Substitutions in an antibody Fv against a DUF3006 domain-containing protein

Target, a DUF3006 domain-containing protein from an Oscillospiraceae bacterium (possibly one domain of it): MSHWIIDRMEGNWVVCEKEDGIARLDRTALPEKIQEGDCLFLDEEGNWHIDEEETCRRRQKAAQKLRALFRQSEEEKAQ

Starting Fv: VH: QVQLVQSGAEVKKPGASVKVSCKASGYIFKNYYVHWVRQAPGQGLEWMGETTFYSGDTTYNEKFKGKATMTRDTSTSTAYMELSSLRSEDTAVYYCTIQDQVTQTLAYWGQGTLVTVSS VL: DIVMTQTPLSLSVTPGQPASISCRSSQSLLDSKGNNLLEWYLQKPGQSPKLLIYKASKRFSGVPDRFSGSGSGTGFTLKISRVEAEDVGVYYCFQDSLFSFTFGGGTKLEIK

Predicted starting complex, target first:
Amino acid sequence: MSHWIIDRMEGNWVVCEKEDGIARLDRTALPEKIQEGDCLFLDEEGNWHIDEEETCRRRQKAAQKLRALFRQSEEEKAQ
Amino acid sequence: QVQLVQSGAEVKKPGASVKVSCKASGYIFKNYYVHWVRQAPGQGLEWMGETTFYSGDTTYNEKFKGKATMTRDTSTSTAYMELSSLRSEDTAVYYCTIQDQVTQTLAYWGQGTLVTVSS
Amino acid sequence: DIVMTQTPLSLSVTPGQPASISCRSSQSLLDSKGNNLLEWYLQKPGQSPKLLIYKASKRFSGVPDRFSGSGSGTGFTLKISRVEAEDVGVYYCFQDSLFSFTFGGGTKLEIK
Repeated sequence: MSHWIIDRMEGNWVVCEKEDGIARLDRTALPEKIQEGDCLFLDEEGNWHIDEEETCRRRQKAAQKLRALFRQSEEEKAQ
Repeated sequence: QVQLVQSGAEVKKPGASVKVSCKASGYIFKNYYVHWVRQAPGQGLEWMGETTFYSGDTTYNEKFKGKATMTRDTSTSTAYMELSSLRSEDTAVYYCTIQDQVTQTLAYWGQGTLVTVSS
Repeated sequence: DIVMTQTPLSLSVTPGQPASISCRSSQSLLDSKGNNLLEWYLQKPGQSPKLLIYKASKRFSGVPDRFSGSGSGTGFTLKISRVEAEDVGVYYCFQDSLFSFTFGGGTKLEIK
């Protein structure tokens, strides 16, 4: 997995997490519809793209984790 | 192979201006960041500013605001730095360097351009 | 602004002997992922600077293994295990905090 994940925007800069650290990208070189949590990849021509499938996969994984934490909280109340 | 070729040495009088060019070749990424670095005679390296090549956005070291103007021409893959109101203290070698998109380091350097300001 | 301080200002080393150069930053160079955003460059006489080390300890491609970097936070060291004649030049540390960029003052390495 070599995706860069959008962490936040700071002005015209997009701060990304990658496997070995953090990096920045110029927002104007990225797809206009980007948002935090999007997974990016670089094609052979040097253009950045959103990996919609991986972005969706990561969002689903995060939602499953939140549901598990909510169930744990409800079980503790029932005691 | 990435290559940065800068314009030749310049001799200027105080009050004049100079425009240094930096032409990139062999770099395939469309969005790269060009930095300018100054080295006065016998002195260390000093970061002057950066330009995002795709958008033309520029961030200056505060020390050089009003002195330096950084631009680029995407059609020729060339970055420029213009120094205005030259003084003898502006005598230096000026380097362009490209920040590598993957490592985020200054991996590619031009050969330097000597600007001499003397009366 | 982050201030980078290098010591010593210069050193003379007998070929084959080790050398050690220190760099201190006025602020921590750790990022949120635990990386130290500190680089080392060598400028040989008459040449442009060349990258040696990034993230405090990672050698750039083609850099001999006699060069090593260490340190964390605000204190960093570049070591050359056995100095060779081609190692002559000025060594600079450099901080890259994504939006702030500062060179150290440099350390001149000479051969005795």

Binder residues carry H: for the heavy chain or L: for the light, and target residues have no prefix. Numbering is sequential along each chain. All structures and effects came from computation, and none was measured.

The site lay mostly on strands, with R24 at its center. R24 formed a salt bridge with H:E50, hydrogen-bonded with H:Q99 and packed against L:F101, while H:Y33 and H:Q104 bonded to its backbone. The heavy chain also covered W13, D26 and the helical T28 and A29. The light chain met V15, I22 and the acidic E17 and D20. Each candidate was built on and compared with the template, the best design up to that point.

L:L98Y, in CDR-L3, made the modelled interaction much weaker. The leucine had packed against I22 and A23 while its backbone hydrogen-bonded to R24. The candidate could not be placed reliably, perhaps because a rigid ring did not fit so close to the strand.

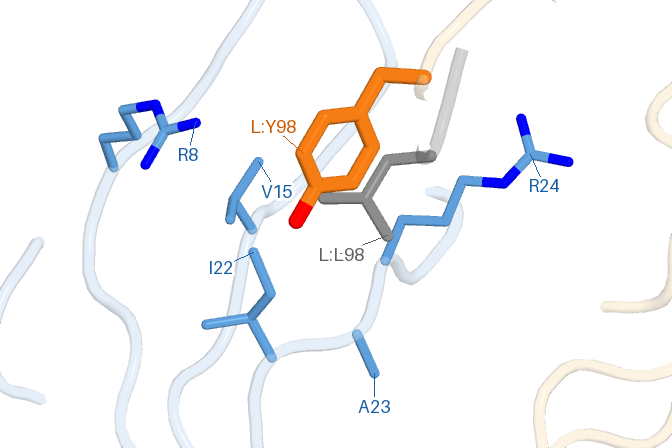
L:L98Y, with the old side chain in gray, the new one in orange and target residues, including I22, A23 and R24, in blue. Each close-up shows one of several predicted models, with close polar atoms joined by dashes; a bond that most other predictions lack is treated as absent in the text.

H:Y33T with H:S55T was computed to be strongly unfavorable. In CDR-H1, H:Y33 had rested on W13 and bonded to the backbone of R24 and D26. In CDR-H2, H:S55 had bonded to D26 and touched T28. No dependable complex emerged. Threonine lacks the reach of tyrosine and is bulkier than serine, so either substitution could have contributed.

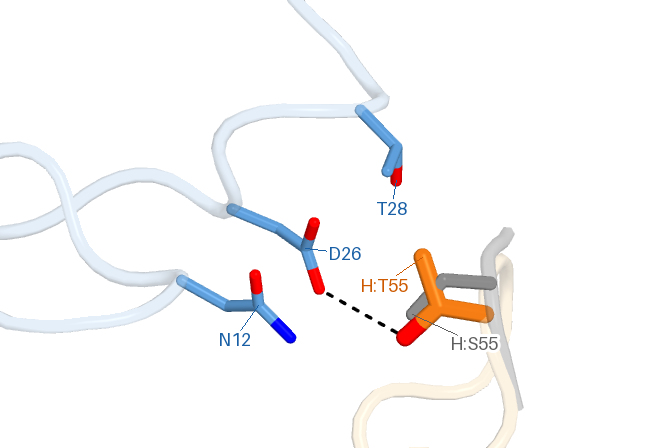
H:S55T beside target N12, D26 and T28.

L:F101Y, in CDR-L3, was predicted to be highly deleterious. The phenylalanine had packed against R24, and adding a hydroxyl left the binding mode uncertain. There may have been no room or partner for that polar group among the residues surrounding the arginine.

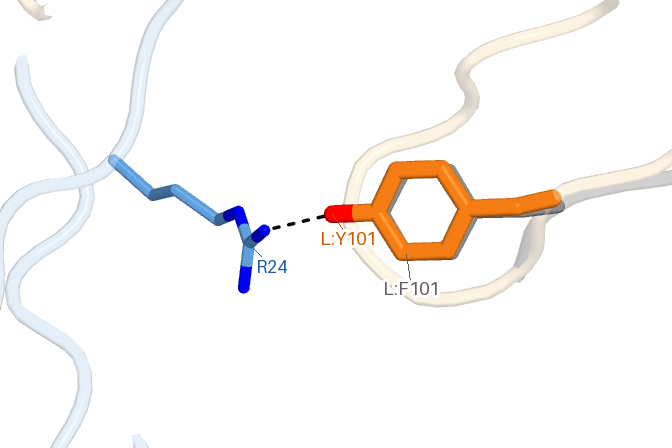
L:F101Y and target R24.

With H:Y33M and H:S55N, the modelled interaction became far weaker, and the new contacts could not be assigned. Methionine is hydrophobic but has neither the ring that met W13 nor a hydroxyl for the target backbone. That was a plausible cost, although asparagine might also have disturbed the serine's bond to D26.

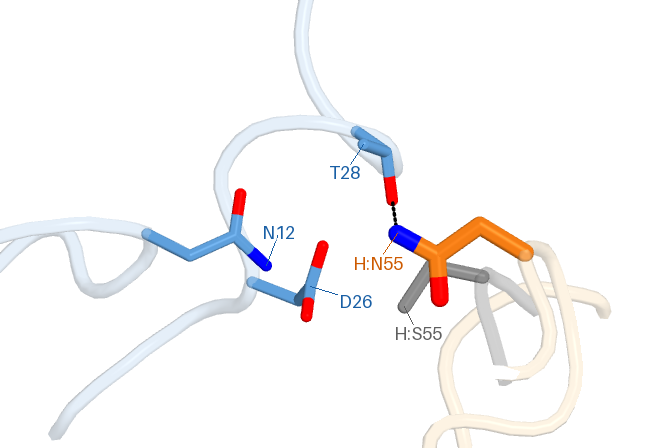
H:S55N with target N12, D26 and T28.

The pair H:N31D and L:D31R was computed to be very unfavorable. H:N31 in CDR-H1 had lain against D26 and A29, and L:D31 in CDR-L1 against I22. The candidate had no well-defined position on the target. Repulsion between the new aspartate and D26 was one possible cause, and crowding by the new arginine another.

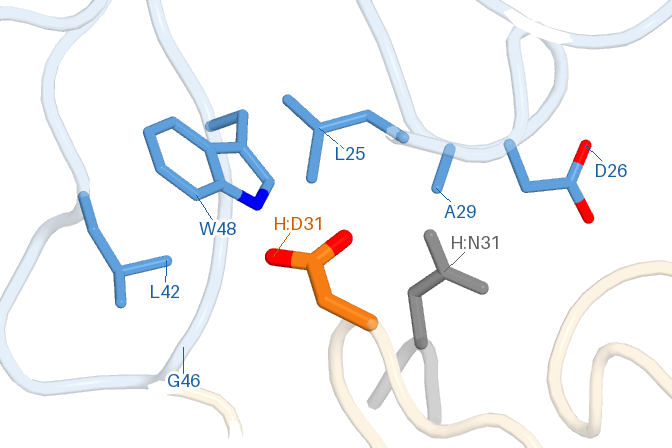
H:N31D overlaid on the template's pose, near target D26 and A29.

H:Q104V, in CDR-H3, weakened the modelled interaction. Glutamine had packed on A23 and hydrogen-bonded to the R24 backbone. The new structure was too uncertain to read, but a valine side chain cannot make that bond, which probably mattered.

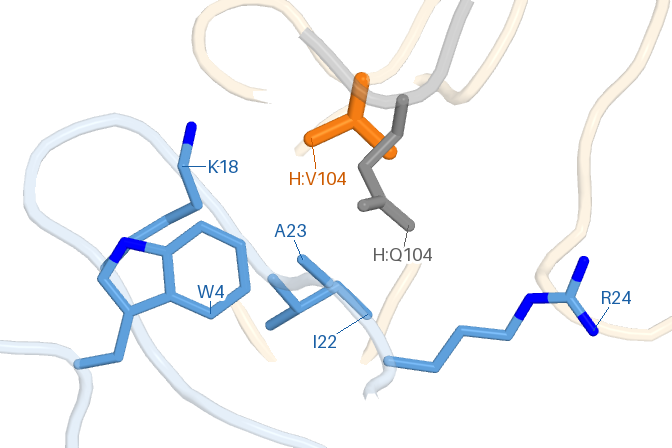
H:Q104V among target residues including A23 and R24.

L:K33Y together with L:F101E was predicted to be severely deleterious. The substitutions removed a CDR-L1 lysine that had paired with E17 and touched G21, as well as the ring against R24. No trustworthy arrangement was found. Glutamate could in principle pair with R24, but any such attraction did not rescue this combination.

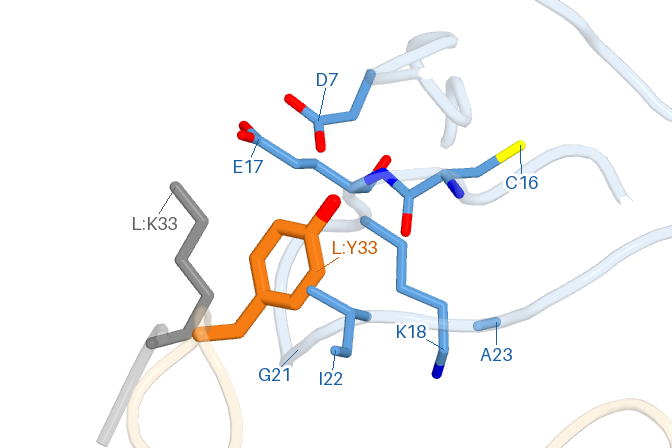
L:K33Y superimposed on the template's pose, near target E17, K18 and G21.

L:N35V, in CDR-L1, made the modelled interaction stronger. Asparagine had hydrogen-bonded to the D20 backbone, whereas valine packed on G21. Glycine leaves the backbone exposed, which may suit a compact nonpolar neighbor. Elsewhere, L:D31 gained a bond to the I22 backbone, L:K58 a salt bridge with D20 and L:L98 packing on R24, while H:Q101 lost contact with L25. This candidate became the template.

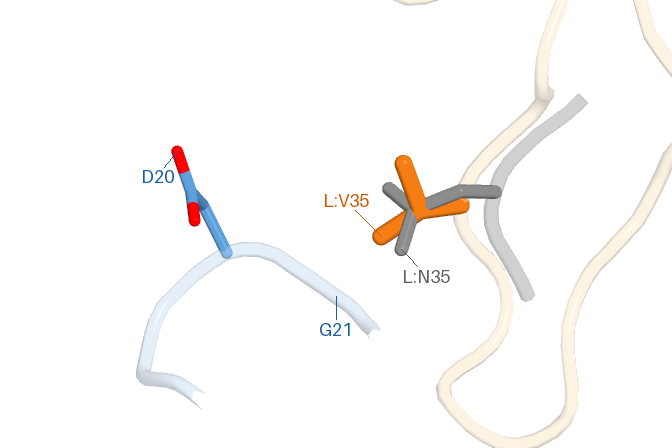
L:N35V next to target D20 and G21.

H:Y54G with H:T105N was computed to be favorable. The CDR-H2 tyrosine had leaned on T28 and A29, and glycine only grazed D26 and T28. H:N31 gained a hydrogen bond to T28, H:S55 met N12 and H:I28 met E45. The bond from H:Y33 to the R24 backbone and the L:K58 salt bridge were lost. Removing the ring may have let the heavy-chain loops settle against the target. Position H:105, in CDR-H3, made no lasting contact before or after, but an indirect contribution could not be excluded. Both substitutions joined L:N35V in the template.

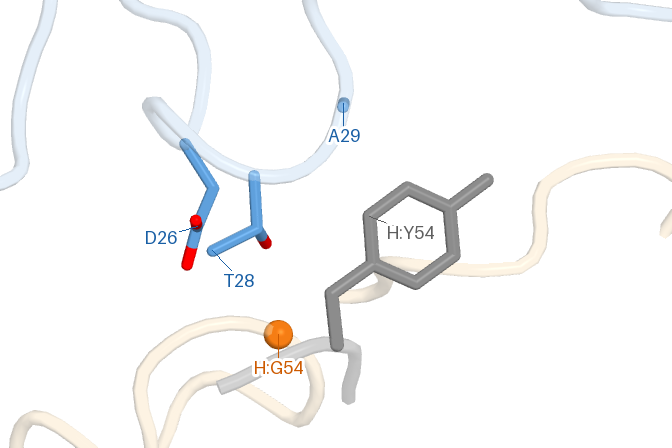
H:Y54G facing target D26, T28 and A29.

L:F101Q was predicted to be deleterious. Glutamine hardly reached R24, H:I28 left E45 and G46, and H:N31 lost its bond to T28. Taken with the tyrosine result, this suggested that the arginine was best served here by a plain nonpolar ring.

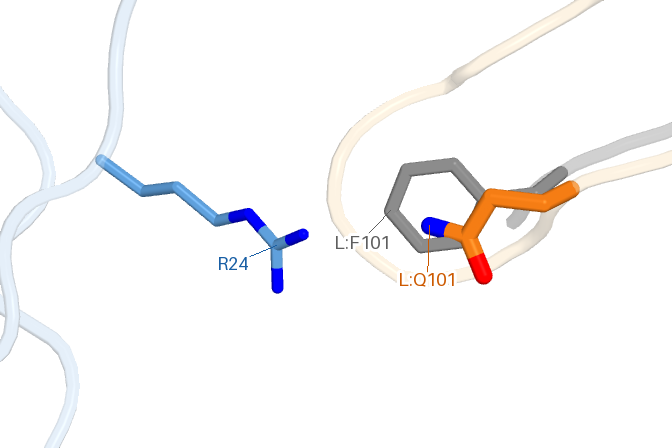
L:F101Q beside target R24.

The modelled interaction grew much weaker with H:Q104Y and L:K58Y. Tyrosine at H:104 packed on A23 and R24 but lacked glutamine's bond to the backbone. Position L:58, in CDR-L2, had no stable contact with either side chain. H:I28 also came away from E45 and G46, and H:Y33 from L25. As with valine, packing seemed a poor replacement for the hydrogen bond, though the two substitutions were not separated.

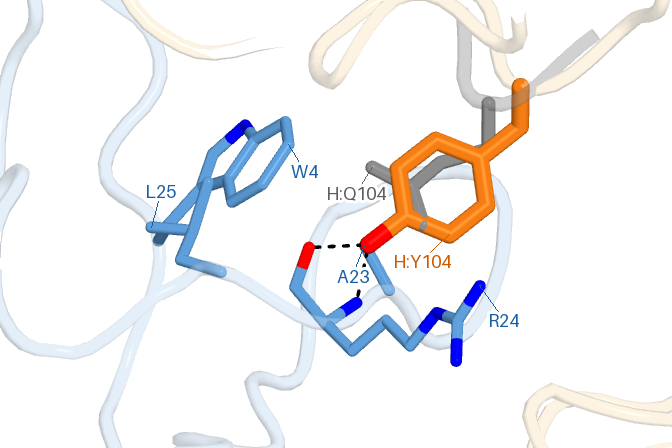
H:Q104Y with target W4, A23, R24 and L25.

H:I28T with L:K33R was predicted to be neutral, and the template was kept. Arginine retained the contact with G21 and added packing and a salt bridge with E17, which the template's lysine no longer engaged. In CDR-H1, threonine only brushed E45 and G46, where isoleucine had packed, and H:N31 lost its contacts with T28 and A29. Gains and losses may have cancelled.

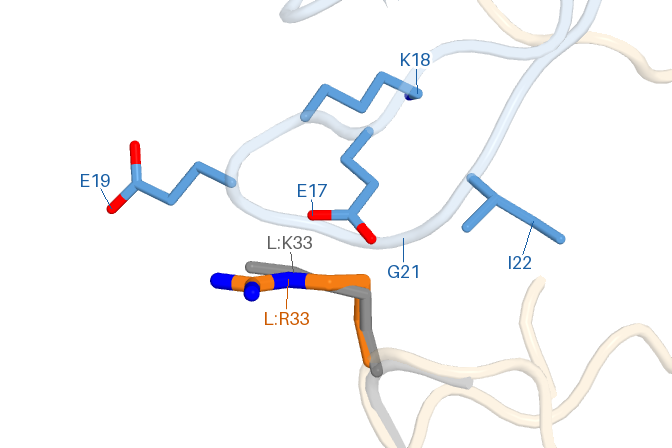
L:K33R near target E17, K18 and G21.

Combining L:D31N and L:V35H was computed to be unfavorable. Aspartate had packed on I22 and bonded to its backbone, but asparagine only skimmed D20 through I22. Histidine lay on D20 instead of G21. L:K33 regained its salt bridge with E17 and H:Y33 its bond to the R24 backbone, while heavy-chain packing on L25, E45 and G46 was reduced. A poorer fit of CDR-L1 along the strand, from either substitution, was a likely explanation.

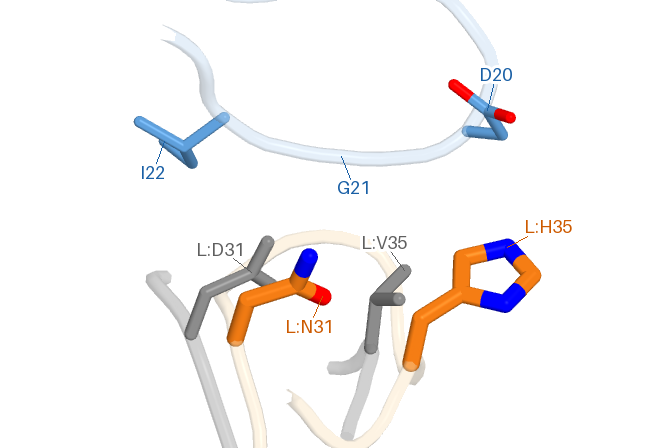
L:D31N and L:V35H along target D20, G21 and I22.

L:K55S, in CDR-L2, left the modelled interaction essentially unchanged and was not carried forward. Lysine had made a salt bridge and a hydrogen bond with D20 but also sat near the positive K18. Serine scarcely met D20, while L:K58 took up a salt bridge with it and L:V35 packed against it. That replacement, with relief of the repulsion, may have covered the loss.

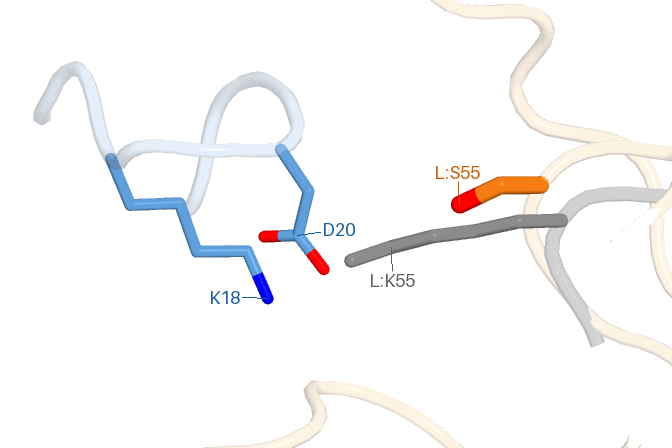
L:K55S with target K18 and D20.

For H:I28L with L:F99Y, the predicted effect was neutral, so the template stood. Leucine preserved the packing on E45 and G46. In CDR-L3, phenylalanine had touched W13, V15 and R24. Tyrosine kept W13 and exchanged the others for packing and a hydrogen bond with E10, while L:L98 lost A23. The trade appeared to be about even.

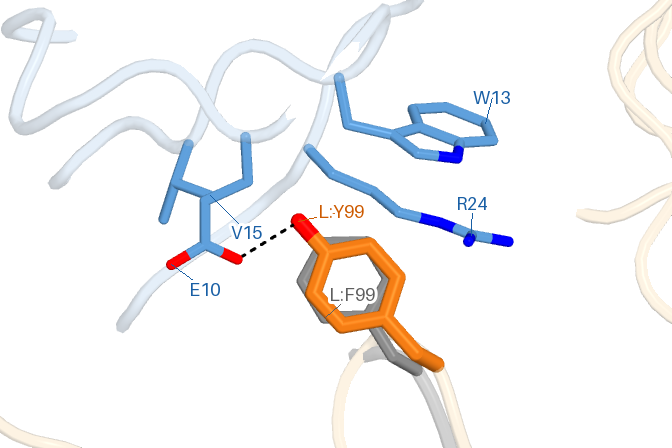
L:F99Y among target E10, W13, V15 and R24.

H:I28N with L:A56V was computed to make little difference and was not adopted. Asparagine gave up the packing on E45 and G46, H:F29 left L42 and G46, and H:N31 lost its bond to T28. Neither residue at L:56, in CDR-L2, engaged the target consistently. New hydrogen bonds may have compensated, from H:Q104 to K18 and the I22 backbone and from H:Y33 to the R24 backbone.

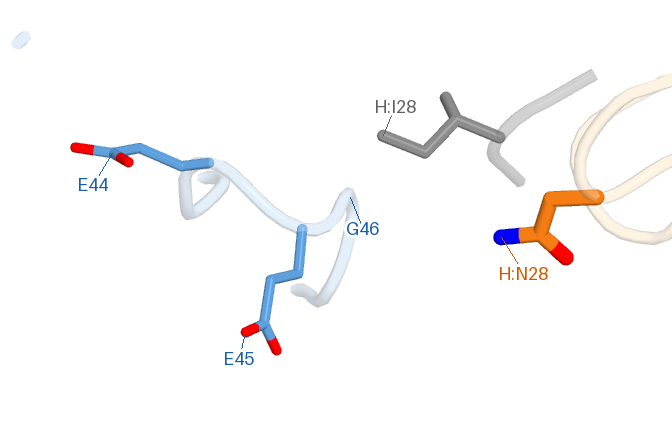
H:I28N beside target E44, E45 and G46.

L:L98D with L:F101L was predicted to be strongly deleterious. In the template, L:L98 had covered V15, I22, A23 and R24, with L:F101 also against R24. The candidate yielded no credible binding geometry. A charge on that largely nonpolar patch was probably costly, and losing the aromatic ring may have been too.

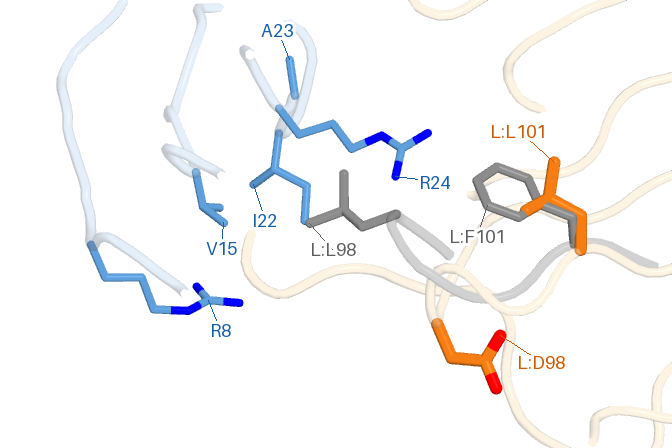
L:L98D and L:F101L overlaid on the template's pose, near target V15, I22, A23 and R24.

The best design carried L:N35V, H:Y54G and H:T105N. Its modelled interaction was much stronger than that of the starting Fv, and its interface was predicted with moderate confidence.

Final Fv: VH: QVQLVQSGAEVKKPGASVKVSCKASGYIFKNYYVHWVRQAPGQGLEWMGETTFGSGDTTYNEKFKGKATMTRDTSTSTAYMELSSLRSEDTAVYYCTIQDQVTQNLAYWGQGTLVTVSS VL: DIVMTQTPLSLSVTPGQPASISCRSSQSLLDSKGVNLLEWYLQKPGQSPKLLIYKASKRFSGVPDRFSGSGSGTGFTLKISRVEAEDVGVYYCFQDSLFSFTFGGGTKLEIK

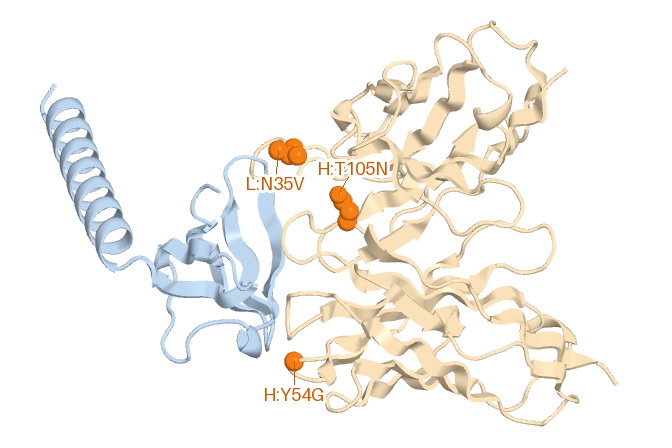
The final complex, with the target in pale blue, the binder in pale orange and side chains that differ from the start as orange spheres.

The predictions favored a binder that enclosed R24 and hydrogen-bonded along the backbone from I22 to D26. That meant a plain aromatic ring at L:F101, an aliphatic side chain at L:L98 and a long amide at H:Q104. Keeping H:Y33, the small hydroxyl of H:S55 and L:D31 was also favored, although these were changed only in double substitutions. H:E50 and H:Q99 supplied polar partners for R24 but were never varied.

At the edges, the predictions favored small residues: valine at L:35 against G21, and glycine at H:54 near the helix, the latter tested only alongside H:T105N. H:I28, L:K55 and L:F99 tolerated the replacements tried, and extra salt bridges did not reliably help. The changes to avoid were a ring or charge at L:98, polar groups at L:101, and side chains at H:104 that gave up the bond to the target backbone.